A VH/VL antibody against the TUDOR domain of a Nocardia hypervirulence associated protein

The target is the hypervirulence associated protein TUDOR domain-containing protein from Nocardia.

Target sequence: MGEVFAVGDRIEWWSDIDGGPAEPGDPGAKKHTGTVASVHRNPNDDRQVVAYLVTSRSGVAGTYTTTVRPDLHRPTAATS

Starting antibody Fv, each chain numbered sequentially from its first residue: VH: QVQLQQPGAELVKPGASVKMSCKASGYTSLFNKDTWVKQRPGQGLEWIGDIYQLFGIINYNEKFKSKATLTVDTSSSTAYMQLRSLTSEDSAVYYCARARETPFIIFYTMAYWGQGTSVTVSS VL: DIVLTQSPVSLAVSLGQRATISCRASESLLYYIHQLLYWYQQKPGQAPKLLIYRASKLESGIPARFSGSGSRTDFTLTIHPVEADDVATYYCQQTRQLPYTFGGGTKLEIK

Co-folded model of the target and the binder:
């Protein structure tokens, strides 16, 4: 069970260099933050969010959009 | 392993339409991105468009926007492309391809390919 | 549209030697930290086969004698050593910007 986010929410998650799931402390794991741009639900169960499209910003790499999956990335609300 | 099955050949008349299929086997995901590519005999590859059903995203190359319609039947894991108002310029091999599933949407790889459907428009 | 220009159009290389194929983009293919450039091999009568993704990453099952390099607008596919099985046409492709586009292809032959 994970928290459900809405468009405009700031979330954070961890992933490896290829965008796969990672835990804090895993080798190569990096923390990401971003703003939810859209919410996508299971077409057969609209109570289940299966993906967020998230716009994120890196000071070095600039702005990017990626998929954050509740079942893989387990996003949480971003602090600050 | 993902396998994409396409019918081998379609013989059609000028002015008609054809709807071709791309059936995925051994694979079920909400995150499928299905891509279609045209190749005329002895010519290079041309991206027609793609469809990412979960996100409601369908992209067409403007060159094909009035020619092709992309759809997906998720219950049968089958992508479709319909070509309309066929002319001899539409005679080509049409490939479907599918991205390897990845959490980052920007990692579009056409990692899995069908064997292609050869469309011949005979007058 | 981003134009990808491949050179040479064709080349003939002796077995065991190095083949070098260039792909130049009309605009940078950089997105975030990734170079959105791909290489495919196509043999006559067959579908294209992915060799290299994101400019330099070797697809699973592809021999290590294939490698990719480059950044932004200039990219290279290298085959070393060339084997008889490598006779094919090679295409680069970008996914940085819609419409996605392919290079014109480079035909490799054994001399």
């Amino acid at each position: 069970m994970g928290e459900v986010f809405a468009v405009g929410d700031r979330i954070e998650w961890w992933s490896d260099i290829d965008g796969g799931p990672a835990e804090p402390g895993d080798p190569g794991a990096k923390k990401h933050t971003g703003t939810v741009a859209s919410v996508h639900r299971n077409p057969n169960d609209d109570r289940q969010v299966v993906a967020y499209l998230v716009t994120s910003r890196s000071g070095v790499a600039g702005t990017y959009t990626t998929t954050v999956r509740p079942d893989l990335h387990r996003p949480t609300a971003a602090t600050s | 392993q993902v396998q994409l099955q396409q019918p081998g050949a379609e013989l059609v008349k000028p002015g008609a339409s054809v709807k071709m299929s791309c059936k995925a086997s051994g694979y079920t995901s909400l995150f499928n991105k299905d891509t279609w590519v045209k190749q005329r005999p002895g010519q290079g590859l041309e991206w027609i468009g793609d469809i990412y059903q979960l996100f409601g995203i369908i992209n067409y190359n403007e060159k094909f926007k009035s020619k092709a319609t992309l759809t997906v039947d998720t219950s049968s894991s089958t992508a479709y492309m319909q070509l309309r108002s066929l002319t001899s310029e539409d005679s080509a091999v049409y490939y479907c391809a599918r991205a390897r599933e990845t959490p980052f949407i920007i990692f579009y790889t056409m990692a899995y390919w069908g064997q292609g459907t050869s469309v011949t428009v005979s007058s | 549209d981003i134009v990808l220009t491949q050179s040479p159009v064709s080349l003939a290389v002796s077995l065991g030697q190095r083949a070098t194929i260039s792909c130049r983009a009309s605009e940078s293919l950089l997105y975030y930290i990734h170079q959105l450039l791909y290489w495919y091999q196509q043999k006559p009568g067959q579908a294209p086969k992915l060799l290299i993704y994101r400019a330099s990453k070797l697809e699973s099952g592809i021999p290590a004698r294939f490698s990719g390099s480059g950044s932004r607008t200039d990219f290279t596919l290298t085959i070393h050593p060339v084997e008889a099985d490598d006779v094919a046409t090679y295409y680069c492709q970008q996914t940085r910007q819609l419409p996605y586009t392919f290079g014109g292809g480079t035909k490799l032959e054994i001399k």

All structures and binding effects described here were computed; none was measured.

The first mutant carried two VH edits, Leu30Arg in CDR-H1 and Leu54Val in CDR-H2. In the parent, here the starting antibody, Leu30 lay against the target's Pro43 and Val50, and Leu54 against its His40 and Val50. Predicted affinity for the target after Leu30Arg and Leu54Val: greatly reduced. The model gave no pose that could be trusted, so neither new residue can be assigned contacts. A likely reason is that Leu30Arg brought a positive charge to a greasy patch, although the pair was never separated and the shorter Val54 may have contributed. The parent was unchanged.

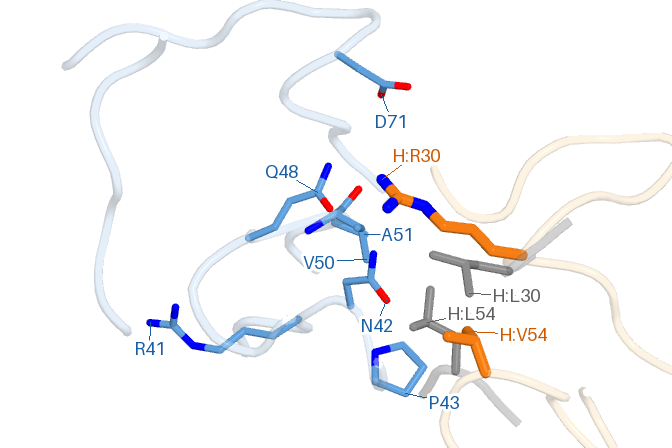
VH Leu30Arg and Leu54Val (old side chains gray, new ones orange, target residues blue), laid onto the earlier design's pose near the target's Pro43, Val50 and Ala51. These views use one predicted model apiece and draw its polar contacts as dashes; the text goes by what most predictions agree on, which may be fewer bonds.

The next mutant combined VH Thr102Glu, in CDR-H3, with VL Tyr32Glu, in CDR-L1. Thr102 made only slight contact with the target's Asp18, whereas Tyr32 packed against Ser58, Ala61 and Tyr64. The predicted effect of the two edits on binding was neutral. Glu102 had no lasting contact, and Glu32 kept only a light touch on Ser58 and Tyr64. Nearby, VH Pro103 lost its packing against His73, and VH Phe104 its packing against Thr66. With so much contact lost, the contacts do not explain why the prediction held level. Neither edit was carried forward.

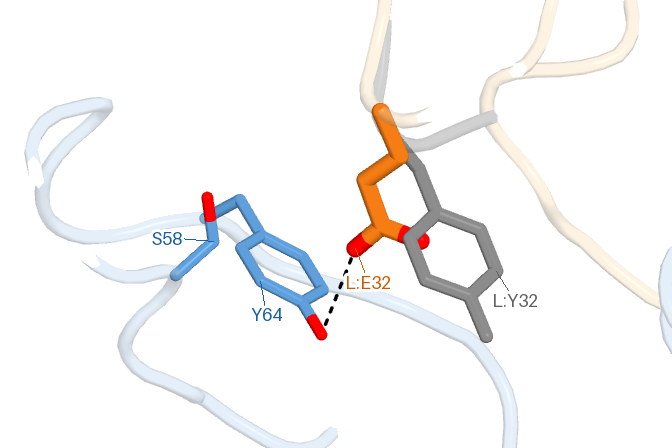
VL Tyr32Glu beside the target's Ser58 and Tyr64, with the old binder laid onto the new pose.

A single edit followed in CDR-L1, VL His34Phe. His34 sat at the margin of the interface, lightly touching the target's Ile17. Entry: VL His34Phe, binder against the target, predicted to be an improvement on the running best. Phe34 touched Ile17 just as lightly, while the backbone of VH Pro103 gained a hydrogen bond to Thr66. These contacts explain the gain only in part; an aromatic ring may simply suit the neighborhood of Ile17 better than the more polar His. VL Phe34 became part of the parent.

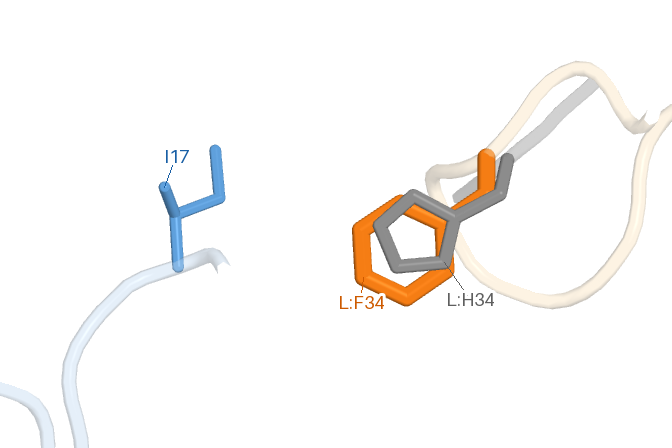
VL His34Phe beside the target's Ile17.

In CDR-H3, the edit VH Ile105Arg was then made alone. Ile105 lightly touched the target's Leu53, Thr65 and Thr67. For binding to the target, Ile105Arg was predicted to be detrimental. Arg105 reached the same three residues, again only lightly, so the loss does not show in the contact pattern. The probable cause is the charge, which is poorly matched to Leu53 and finds no acidic partner among these neighbors. Ile105 was retained.

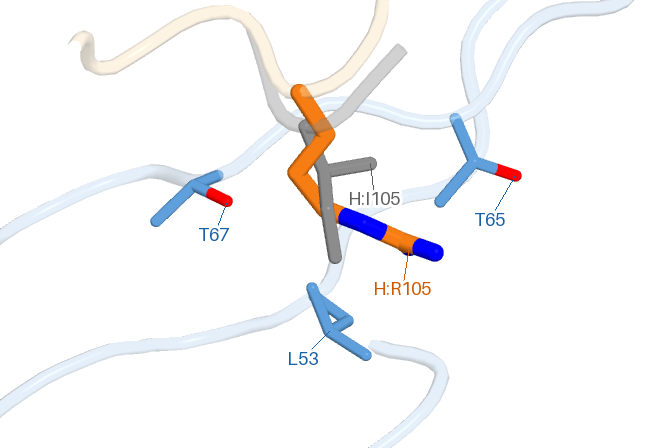
VH Ile105Arg beside the target's Leu53, Thr65 and Thr67.

Two further CDR-H3 edits came together: VH Pro103Phe and Ile106Phe. Pro103 packed against the target's Gly19 and His73, and its backbone formed hydrogen bonds with Thr66 and Thr67. Ile106 had no lasting contact. Predicted affinity for the target after the two edits: improved. Phe103 kept the backbone hydrogen bonds and spread over Gly19, Gly20, Pro21, Arg69, Leu72 and His73, while Phe106 lightly touched Thr65. The larger aromatic surface at 103 probably accounts for much of the gain, but no mutant isolated it from Phe106. Both edits entered the parent.

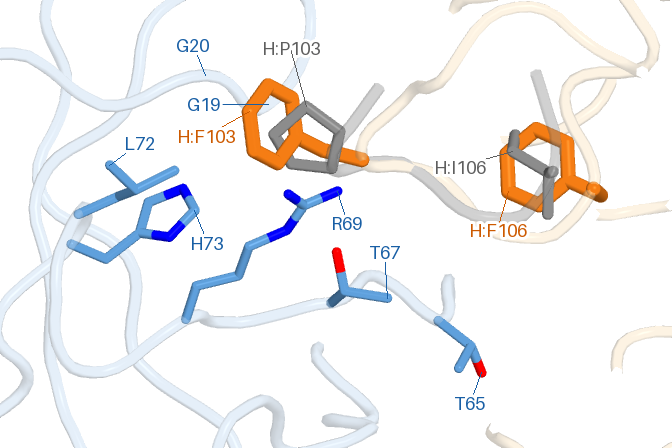
VH Pro103Phe and Ile106Phe near the target's Gly19, Gly20, Thr65, Thr67, Arg69, Leu72 and His73.

Attention returned to CDR-H1 with VH Phe31Leu. Phe31 packed against the target's Val50, Ala51 and Arg69. The predicted effect of Phe31Leu on binding was strongly negative. Leu31 still lay against Arg69 but no longer reached Val50 or Ala51. Leucine is hydrophobic too, so the difference probably lies in the size and flat aromatic face that it lacks. Phe31 stayed.

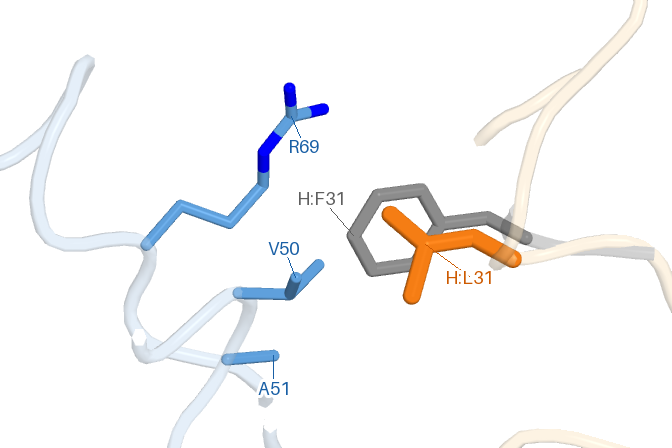
VH Phe31Leu beside the target's Val50, Ala51 and Arg69.

The following mutant joined VH Phe55Leu, in CDR-H2, to Ile105Leu, in CDR-H3. Phe55 packed against the target's His40, Ala51, Leu53 and Thr67; Ile105 now packed against Leu53. Entry: VH Phe55Leu with Ile105Leu, binder against the target, predicted to be no change from the running best. Leu55 kept His40 and Thr67 but lost Ala51 and Leu53. Leu105 held Leu53, added Thr65 and formed a backbone-to-backbone hydrogen bond with it. The gains at 105 may have offset the losses at 55. The parent kept Phe55 and Ile105.

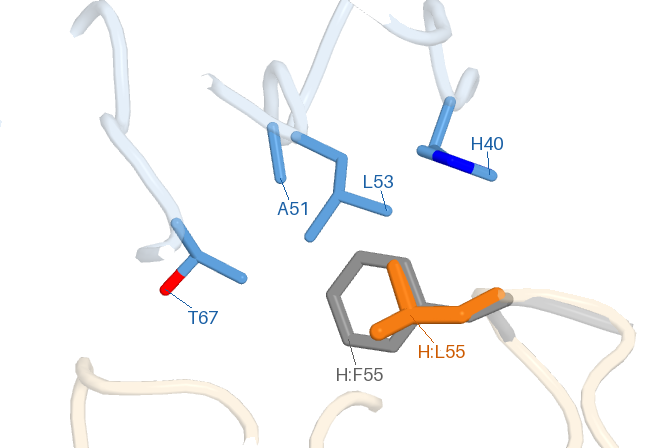
VH Phe55Leu beside the target's His40, Ala51, Leu53 and Thr67.

Next, VH Ile57Met in CDR-H2 was paired with VL Arg54Glu in CDR-L2. Ile57 only grazed the target's Leu53, but Arg54 formed a salt bridge with Asp18. For binding to the target, the pair was predicted to be highly detrimental. No reliable pose emerged. Arg54Glu is the likelier cause, since it replaces the positive partner of Asp18 with a second negative charge, though Ile57Met was not tested apart from it. Both edits were dropped.

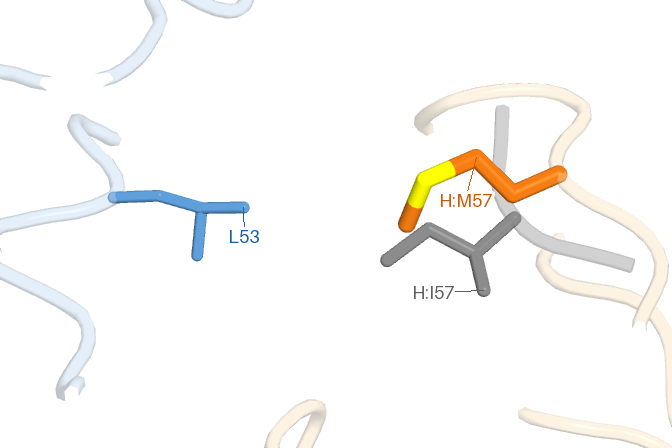
VH Ile57Met beside the target's Leu53, laid onto the earlier design's pose.

VH Phe55Ile and Phe103Lys were made together. Phe55 packed against the target's His40, Ala51, Leu53 and Thr67, while Phe103 covered the surface from Gly19 to Pro21 together with Arg69, Leu72 and His73. Predicted affinity for the target after these edits: greatly reduced. The model again offered no dependable pose. Lys103 would give up the aromatic surface and place a positive charge near Arg69, a plausible source of the loss, but Phe55Ile may share the blame. The parent stood.

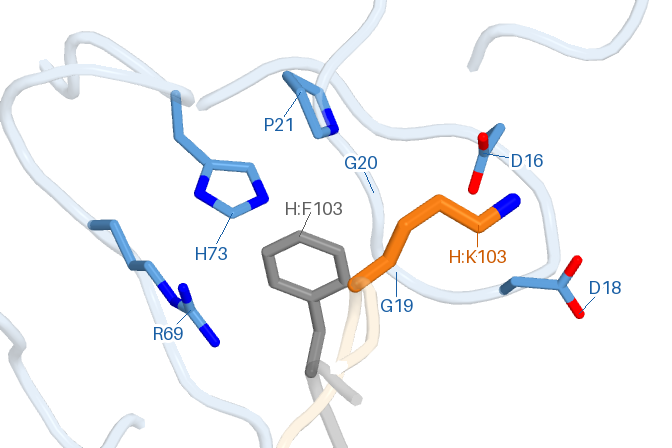
VH Phe103Lys near the target's Gly19, Gly20, Pro21, Arg69 and His73, laid onto the earlier design's pose.

In CDR-H3, VH Thr102Tyr was combined with Phe104Val. Thr102 lightly touched the target's Thr67 and Arg69; Phe104 packed against Asp18, Gly19, Tyr64 and Thr66. The predicted effect of the two edits on binding was negative. Tyr102 found no stable contact, and Val104 made only slight ones with Asp18, Gly19, Thr66 and Thr67. Phe103 lost backbone hydrogen bonds to Thr66 and Thr67. New packing by VH Phe107 and VL Arg54 on Asp18, and by VL Phe34 on Ile17, did not make up the difference. Valine is probably too small to replace the ring at 104, though the edits were not separated. Neither was kept.

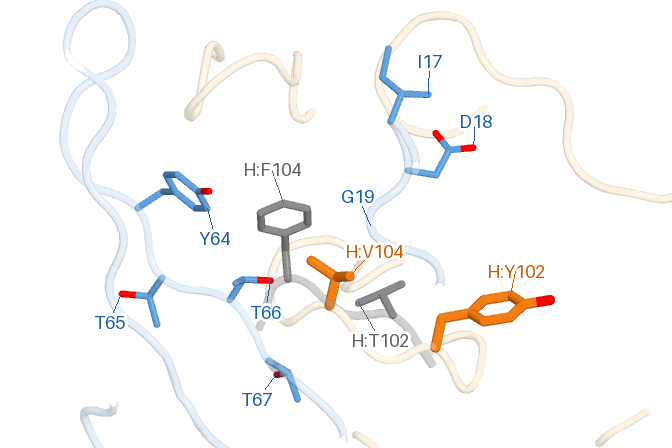
VH Thr102Tyr and Phe104Val near the target's Asp18, Gly19, Tyr64, Thr66 and Thr67.

The next mutant paired VH Phe31Arg with VL Tyr32Thr. Phe31 packed against the target's Val50, Ala51 and Arg69, and Tyr32 against Ser58, Ala61 and Tyr64. Entry: VH Phe31Arg with VL Tyr32Thr, binder against the target, predicted to be a large regression from the running best. No pose was credible enough to read contacts from. Arg31 would set a positive charge near Arg69 and against hydrophobic neighbors, which probably hurt; the smaller Thr32 may have added to the loss. The parent was unaltered.

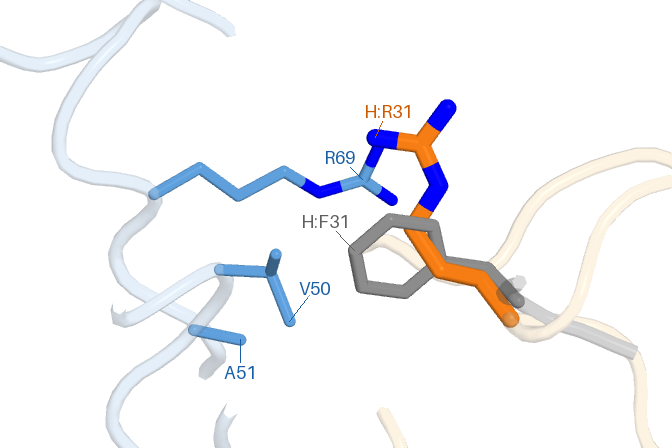
VH Phe31Arg beside the target's Val50, Ala51 and Arg69, laid onto the earlier design's pose.

VH Thr102Ser was then joined to VL Tyr31His. Thr102 lightly touched the target's Thr67 and Arg69. Tyr31, in CDR-L1, packed against Tyr64, and its side chain formed a hydrogen bond to the backbone of Thr65. For binding to the target, the pair was predicted to be beneficial. Ser102 kept the same light contacts, but His31 only brushed Thr63 and Tyr64, and VH Ile105 lost its packing against Leu53. The contacts point, if anything, the other way, so the gain remains unexplained. Both edits joined the parent.

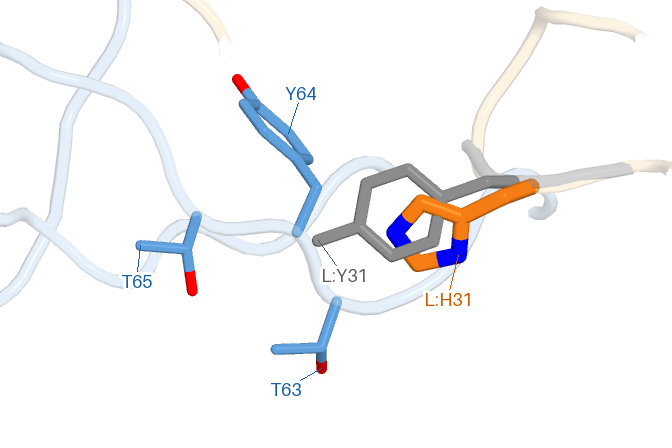
VL Tyr31His beside the target's Thr63, Tyr64 and Thr65.

VH Phe55Leu returned, this time with Phe104His. Phe55 packed against the target's His40, Ala51, Leu53 and Thr67, and Phe104 against Asp18, Gly19, Tyr64 and Thr66. Predicted affinity for the target after the two edits: greatly reduced. No trustworthy pose was found. Because Phe55Leu had earlier been tolerated alongside Ile105Leu, suspicion falls on His104, which is more polar than Phe, but this remains an inference. Both phenylalanines stayed.

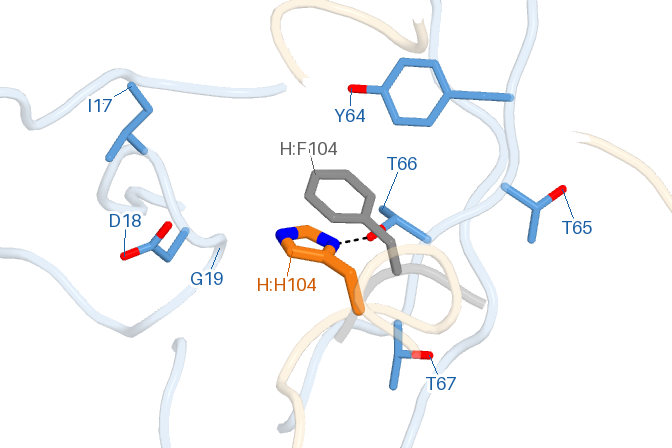
VH Phe104His near the target's Asp18, Gly19, Tyr64 and Thr66.

Two CDR-L1 edits were combined, VL Tyr32Leu and Phe34Val. Tyr32 packed against the target's Ser58, Ala61 and Tyr64; Phe34 lightly touched Ile17 and Asp18. The predicted effect of the pair on binding was negative. Leu32 kept only Ala61, and Val34 had no lasting contact. VH Phe104 lost Tyr64 and VH Ile105 lost Thr65, while VH Phe106 gained packing against Thr65. Two aromatic rings had given way to smaller side chains, a likely cause, with the shares unknown. The parent was retained.

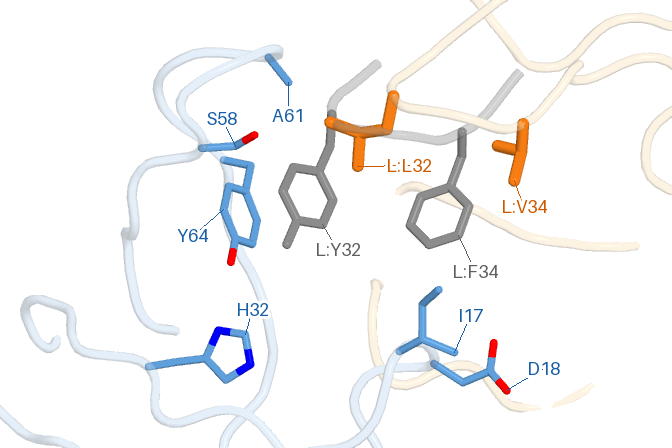
VL Tyr32Leu and Phe34Val near the target's Ile17, Asp18, Ser58, Ala61 and Tyr64.

The last mutant carried VH Phe31Ile alone. Phe31 packed against the target's Val50, Ala51 and Arg69. Entry: VH Phe31Ile, binder against the target, predicted to be a large regression from the running best. Ile31 held Val50 and Arg69 but lost Ala51, while Leu30 gained packing against Asn42. So modest a change in contacts hardly accounts for so large a drop; the missing aromatic ring is the likeliest reason. Phe31 was kept.

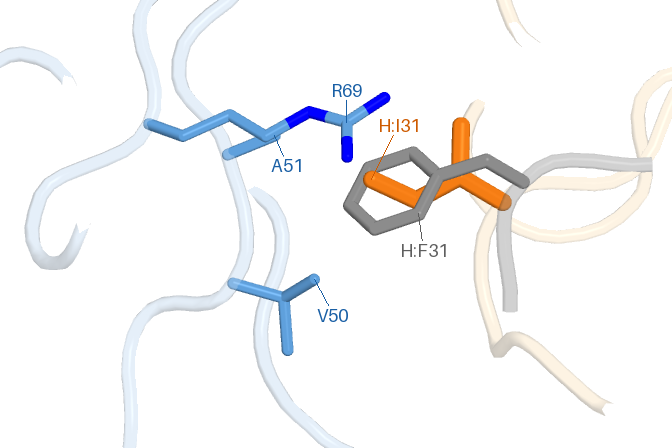
VH Phe31Ile beside the target's Val50, Ala51 and Arg69.

The best design overall was therefore the parent carrying VL His34Phe, VH Pro103Phe, VH Ile106Phe, VH Thr102Ser and VL Tyr31His. It was predicted to bind far better than the starting antibody.

Final antibody Fv, VH and VL: VH: QVQLQQPGAELVKPGASVKMSCKASGYTSLFNKDTWVKQRPGQGLEWIGDIYQLFGIINYNEKFKSKATLTVDTSSSTAYMQLRSLTSEDSAVYYCARARESFFIFFYTMAYWGQGTSVTVSS VL: DIVLTQSPVSLAVSLGQRATISCRASESLLHYIFQLLYWYQQKPGQAPKLLIYRASKLESGIPARFSGSGSRTDFTLTIHPVEADDVATYYCQQTRQLPYTFGGGTKLEIK

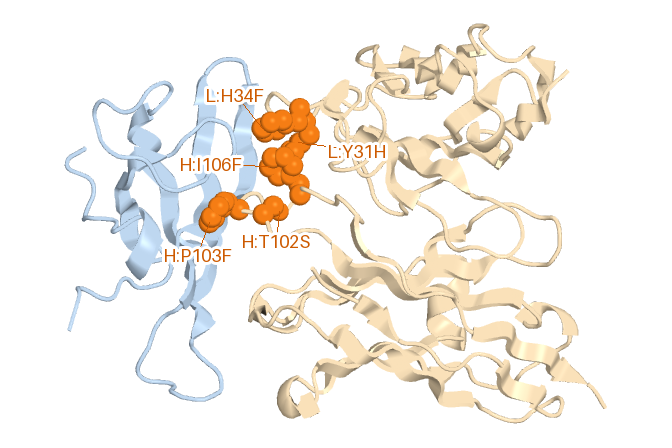
The whole final complex, with the target pale blue, the binder pale orange and the side chains that differ from the start shown as orange spheres.

For this target, the predictions favor a largely aromatic and hydrophobic binding surface held in place by a few well-matched charges. The clearest requirement is phenylalanine at VH 31, against Val50, Ala51 and Arg69: Leu and Ile each failed badly there alone, and Arg failed in a pair. In CDR-H3, Phe103 suits the surface formed by Gly19, Gly20, Pro21, Arg69, Leu72 and His73, and Phe104 suits that around Asp18, Gly19, Tyr64 and Thr66. Val or His at 104 and Lys at 103 all accompanied losses, though always with a second edit. VH 105 should stay hydrophobic, since Arg alone was unfavorable and Leu was tolerated in a pair.

VH Leu30 and Leu54 supply greasy contacts around His40, Pro43 and Val50, where adding charge looks risky. VH 55 also favors a hydrophobic residue; Phe makes the broadest contact, and Leu was tolerated once. On VL, an aromatic residue at 34 is favored near Ile17. Position 32 is less certain: Tyr makes good contacts, yet Glu was tolerated in one pair, while Leu and Thr appeared in losing ones. VL 31 can evidently be His, at least beside VH Ser102.

Charges should complement the target. VL Arg54 pairs with Asp18, and reversing its charge coincided with a severe loss; VH Glu101 pairs with Arg69 and is sensibly kept, although it was never varied. What to avoid, then, is positive charge near Arg69 or in the hydrophobic patches, negative charge facing Asp18, and small side chains where an aromatic ring fills the surface.